# Fitting a minibinder to lactoylglutathione lyase

The target is a bacterial lactoylglutathione lyase, an enzyme that helps detoxify methylglyoxal.

Target sequence: MTEQTILPTRILYTMLRVGDLDRSIAFYRDALGMREMRRETFPEGRFTLAFMGYGDSPSAPTIELTWNWDETSYQHGNGYGHIALEVSDIYAACECLSKMGVKITRPAGPMKSAPSEIGKKEVIAFLEDPDGYSIELIETAK

The starting minibinder has 67 residues: NSIAYFDEYKDDKGNVLYIFFDKDDKFLIFSLVRKYDDGSTDILSMGSVNSSKKYTAEDAKKLFEEA

Predicted starting complex, target first:
Amino acid sequence: MTEQTILPTRILYTMLRVGDLDRSIAFYRDALGMREMRRETFPEGRFTLAFMGYGDSPSAPTIELTWNWDETSYQHGNGYGHIALEVSDIYAACECLSKMGVKITRPAGPMKSAPSEIGKKEVIAFLEDPDGYSIELIETAK
Amino acid sequence: NSIAYFDEYKDDKGNVLYIFFDKDDKFLIFSLVRKYDDGSTDILSMGSVNSSKKYTAEDAKKLFEEA
């Protein structure tokens, strides 16, 4: 038996509000290789939640796509950054994503500098989802 | 299930269909996009082996023809 803790122990998900749920599910599923892990429909509140992820376990983290049925767009502000996803061949991935129509906002390549703790430059790219949310791709360390 | 190659189909309306395959010629992903004169692009439809519907390359071509 695991010990009970009083404080939080894990991140369940992060949430993004989306203007078109089917469009966003297709993007995270088909362009980014996720699965729809679950869906929750709230007719009285007129919203639907879809939880996208890679894991096979109920404890695996997800991205909650929140669709308010009457909203088509949102202002993102300037304080939230991005999520980061791992990829095995970032140059091949970005070539394919670009052909799929995904907006690449920073081409694949090494960072300009390395963190002082590690001394090695990560190879990264940035793209946008259909609502303009930024996503970082990071190539698997070798 | 690594992508090995793709097929590309274009029409005269600015629609482009990409179909991605593995090395064994198995369907992996399709993306149907519309490119506009101002350089903007919309994703009209996508599907993959992760989709609930079991898409084929022929399904993707039919969507392209109907676009």

The site spans two helical stretches of the target. One carries A26, F27, R29, D30 and A31; the other carries C96, S98, K99 and M100 and leads into a loop at G101 and V102. The binder meets them with four strands and nearby loops.

All structures and binding changes here are computational predictions, unconfirmed by measurement. Each round makes one or two substitutions in the reference, the best design so far, and is compared with it.

## The strands facing K99 to G101

Could I43T give the binder a tighter predicted hold on the target? No, a much looser hold is predicted. In the reference, binder I43 on strand 4 rests against target G101, whereas the variant cannot be placed reliably. Glycine leaves its backbone exposed, and the smaller, more polar threonine may cover it less well.

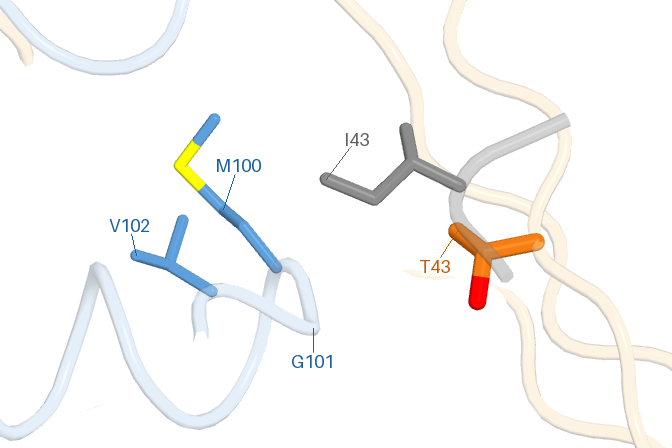
I43T near target M100, G101 and V102, with the old side chain gray, the new one orange and target residues blue. Each close-up shows one of several predicted models, with close polar atoms joined by dashes; the discussion ignores those that don't recur across predictions.

What is the predicted verdict on S31I: tighter, looser or the same binding? Much looser. Binder S31 on strand 3 touches target M100 and hydrogen-bonds to its backbone. Isoleucine has no hydroxyl for that bond and needs more room, either of which could explain why no dependable pose emerges.

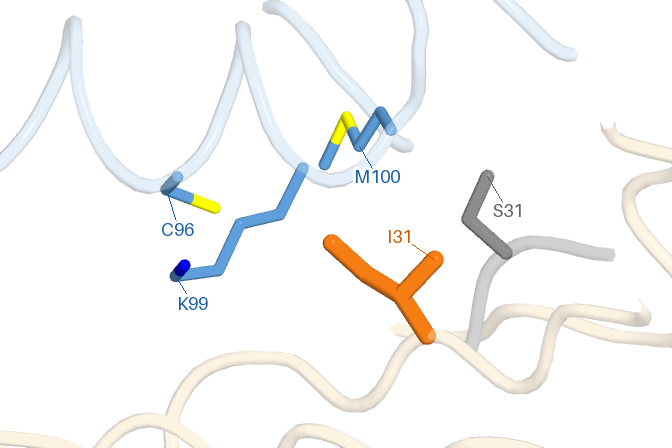
S31I near target C96, K99 and M100.

True or false: F6W with Y18R strengthens predicted binding? False; binding is expected to weaken. Binder F6 and Y18, on strands 1 and 2, both lie against target K99, and aromatic rings suit lysine's long carbon chain. The variant's pose is uncertain. Tryptophan adds bulk and arginine brings positive charge toward the lysine, but their effects cannot be separated.

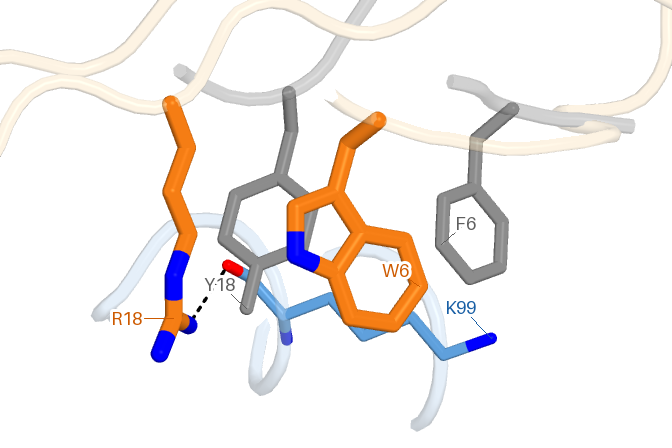
F6W and Y18R beside target K99.

How would you characterise the impact of I43F on the modelled bound state? It is strongly destabilised. The contact between binder I43 and target G101 gives way to an unreliable pose. Phenylalanine is hydrophobic too, so shape seems to matter here. With every substitution so far dropped, the starting design remains the reference.

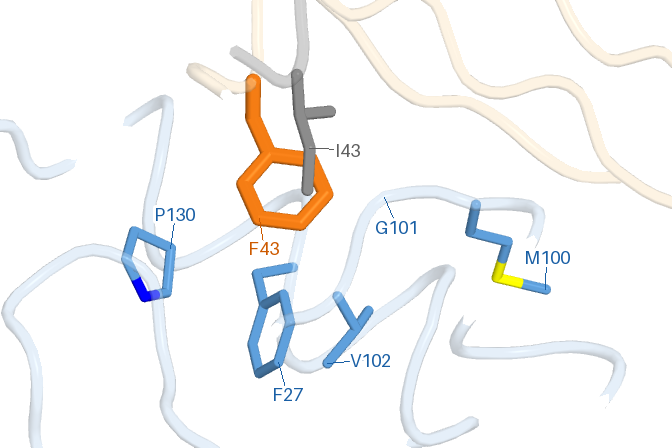
I43F among target F27, M100, G101, V102 and P130.

## The charged residues R29, D30 and K99

Could G47D with N50W tighten the predicted hold? Yes, a much tighter hold is predicted. Binder G47 on strand 4 offers a backbone hydrogen bond to target D30; D47 instead forms a salt bridge with target R29, despite sitting near the like charge of D30. In the following loop, W50 keeps N50's contact with R29 but gives up its hydrogen bonds to the backbone of target G33 and M34.

Elsewhere, binder I29 gains contact with target D30, and binder S51 loses its hydrogen bond to R29. An opposite charge and a broad ring both suit arginine, though this round cannot divide the credit. Both substitutions enter the reference.

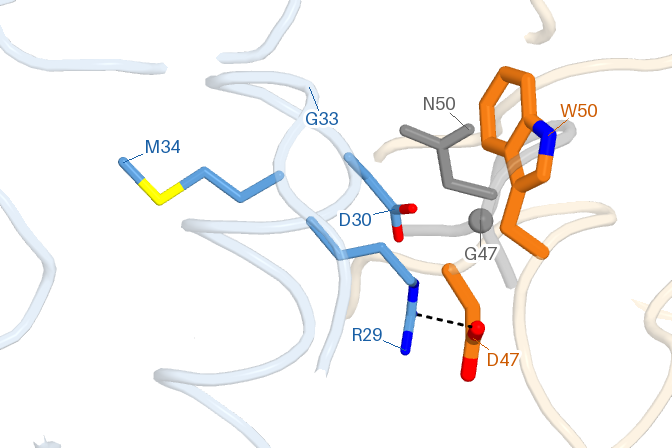
G47D and N50W near target R29, D30, G33 and M34.

Is Y18E predicted to bind tighter, looser or the same? Much looser. Binder Y18 leans on target K99, and glutamate might in principle pair with that lysine, yet the variant finds no trustworthy pose. Together with the earlier arginine variant, this suggests that the ring's surface is more useful here than a charge.

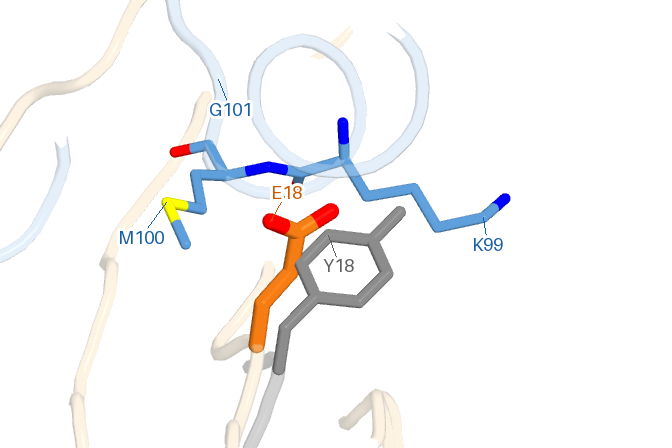
Y18E laid onto the earlier design's pose, near target K99, M100 and G101.

True or false: D47E improves predicted binding? False; modelled binding gets much weaker. Binder D47 bridges to target R29 while lying close to D30, but the placement of E47 is uncertain. The charge is unchanged, so the extra methylene may misalign the bridge or bring the acid too near D30.

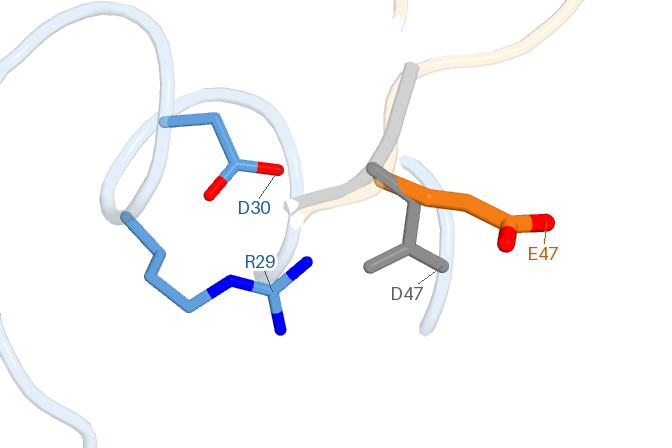
D47E beside target R29 and D30.

## The surface around M100

What do V33Y and M46G together do to the modelled bound state? They destabilise it greatly. In the reference, binder V33 on strand 3 touches target G101, while binder M46 on strand 4 spans target D30, A31 and M100. No reliable pose remains. Glycine removes a side chain that reaches both helices and may loosen the strand, but the tyrosine's share is unknown.

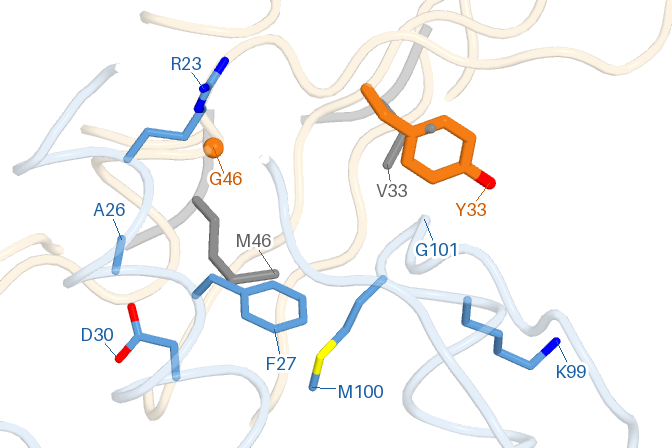
V33Y and M46G laid onto the earlier design's pose, near target F27, D30, K99, M100 and G101.

Could F20M give a firmer predicted hold? No, the computed hold is far looser. Binder F20 on strand 2 sits against target K99 and M100 in the reference, and the variant's position is in doubt. Methionine keeps the nonpolar character, but its flexible chain probably supports these residues less well than a flat, rigid ring.

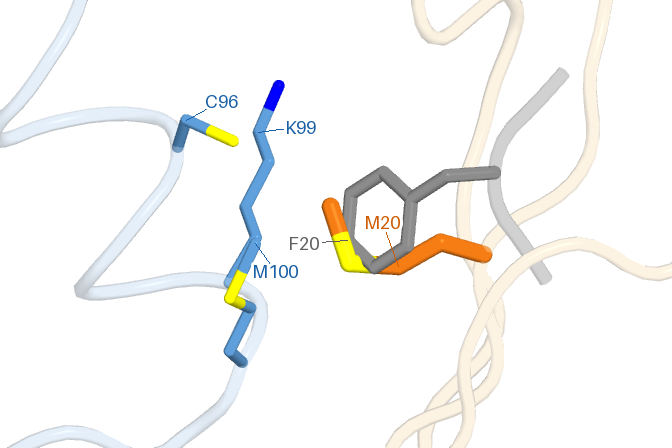
F20M near target C96, K99 and M100.

What is the predicted verdict on I43E? Much looser binding. Binder I43 now touches both G101 and V102 of the target, whereas the glutamate variant has no convincing pose. Burying a charge against this uncharged loop would probably be costly.

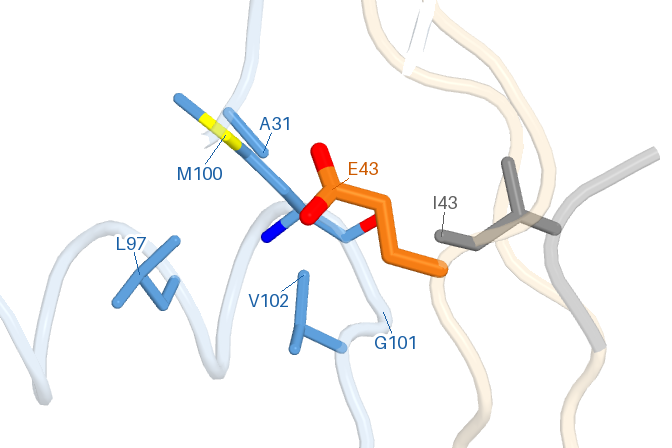
I43E laid onto the earlier design's pose, near target M100, G101 and V102.

## The end of strand 4 and the binder's loops

True or false: D47G strengthens predicted binding? False; binding is expected to become far weaker. Restoring glycine removes the charge that pairs with target R29 and leaves the pose uncertain. Since binder W50 is still present, the tryptophan alone cannot sustain the earlier predicted gain. The aspartate matters in this setting, although it is never tested without W50.

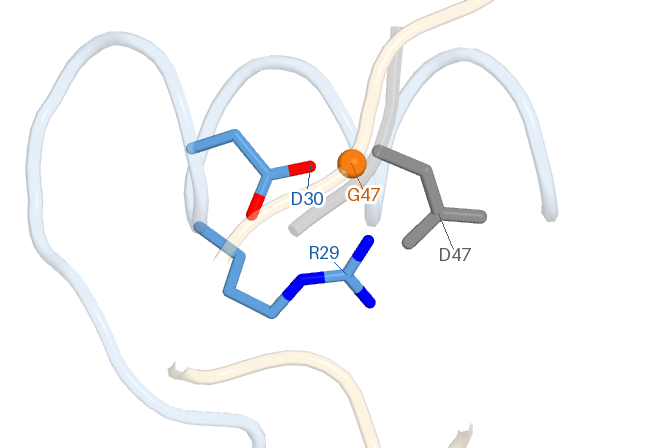
D47G beside target R29 and D30.

How does S48R affect the modelled bound state? It is heavily destabilised. Binder S48 on strand 4 nestles against target D30 and hydrogen-bonds to it. Arginine could attract that aspartate, but no dependable pose appears, perhaps because the long side chain cannot reproduce serine's short-range bond and brings positive charge near target R29.

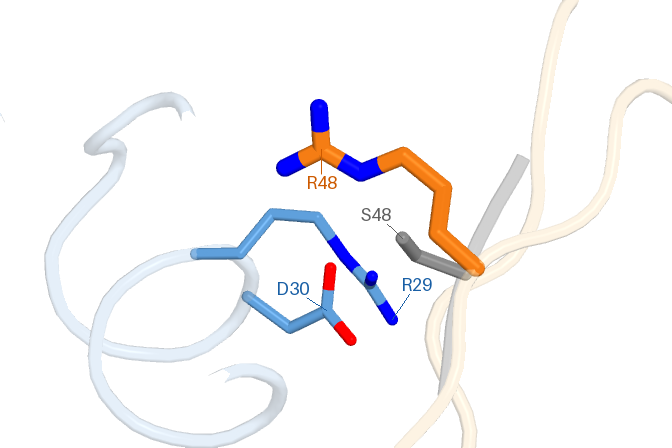
S48R beside target R29 and D30.

Could I3Q with S51W tighten the predicted hold? No, a much looser hold is predicted. Both positions lie in binder loops, where I3 touches target C96 and S51 only grazes target R29. The variant cannot be placed with assurance. Glutamine makes a nonpolar contact polar and tryptophan adds considerable bulk, but these modest contacts do not reveal which is responsible.

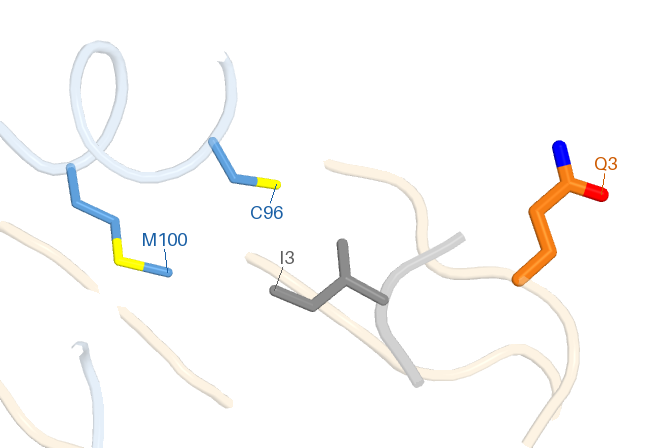
I3Q laid onto the earlier design's pose, near target C96 and M100.

Is S48A expected to bind tighter, looser or the same? Much looser. Alanine removes just the hydroxyl of binder S48, which can hydrogen-bond to target D30, and the pose becomes unreliable. With both a large and a small replacement faring poorly, that short polar contact looks important.

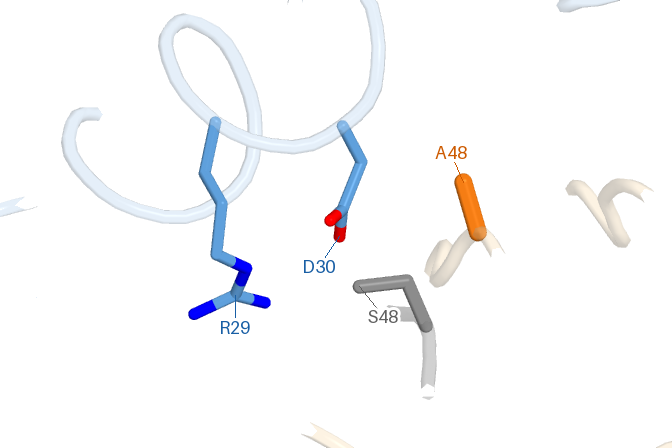
S48A beside target R29 and D30.

## The loop at G101

True or false: I43M strengthens predicted binding? False; computed binding is far weaker. Binder M43 touches target F27 instead of G101 and V102, and binder M46 gains contact with target A26. These new contacts apparently do not compensate for leaving the loop. All four replacements at position 43 point to a preference for isoleucine's particular size and branched, nonpolar shape.

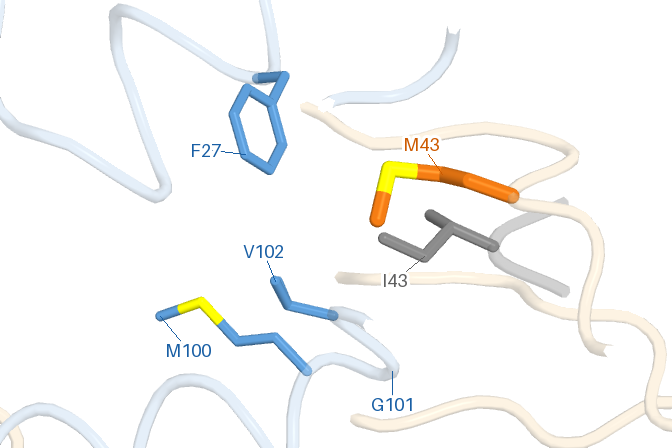
I43M among target F27, M100, G101 and V102.

How would you characterise the impact of V33W on the modelled bound state? It is greatly stabilised. Binder V33 touches only target G101, while W33 covers K99, M100 and G101 and hydrogen-bonds to the backbone of K99. Binder I3 loses contact with target C96.

The indole probably helps by combining a broad surface with an NH donor at a helix end, where backbone carbonyls are often available. The earlier V33Y came with M46G, so it is no evidence against an aromatic residue here. V33W joins the reference.

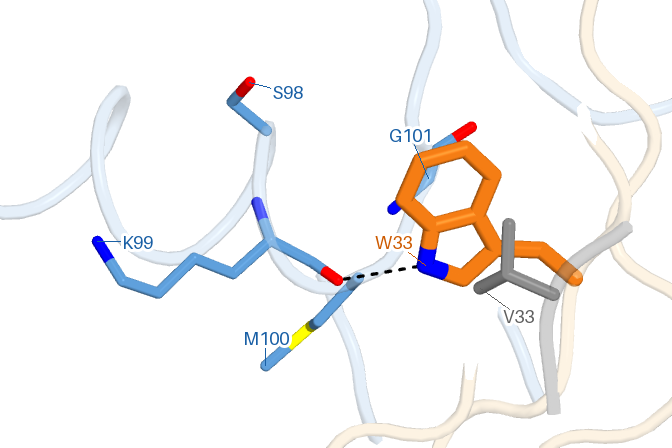
V33W near target S98, K99, M100 and G101.

## What this target wants from a binder

The best design carries G47D, N50W and V33W. It has a confidently modelled interface and is predicted to bind far better than the start.

Final sequence: NSIAYFDEYKDDKGNVLYIFFDKDDKFLIFSLWRKYDDGSTDILSMDSVWSSKKYTAEDAKKLFEEA

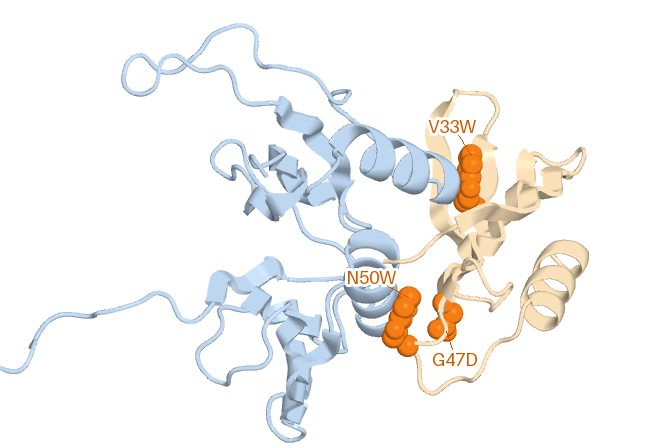
The whole final complex, with the target pale blue, the binder pale orange and the side chains that differ from the start as orange spheres.

Around target K99 to V102, the predictions favor close nonpolar cover with well-placed hydrogen bonds. Binder F6 and Y18 flank K99, F20 and I29 meet M100, and I43 fits against G101 and V102. A small hydroxyl at binder position 31 and an indole at 33 bond to the target backbone, as does binder T41 at G101. Binder M46 reaches across both helices, although its contribution is not isolated.

At target R29 and D30, the predictions favor short polar side chains: aspartate at binder position 47 for the salt bridge and serine at 48 for the hydrogen bond. Binder W50 lies against R29, with its separate benefit unproven.

The predictions argue against exchanging the rings at binder positions 18 and 20 for flexible chains, reshaping I43, removing the hydroxyls at 31 and 48, or lengthening or removing the acid at 47. An opposite charge nearby is not enough on this target; the side chain also seems to need the right reach and shape.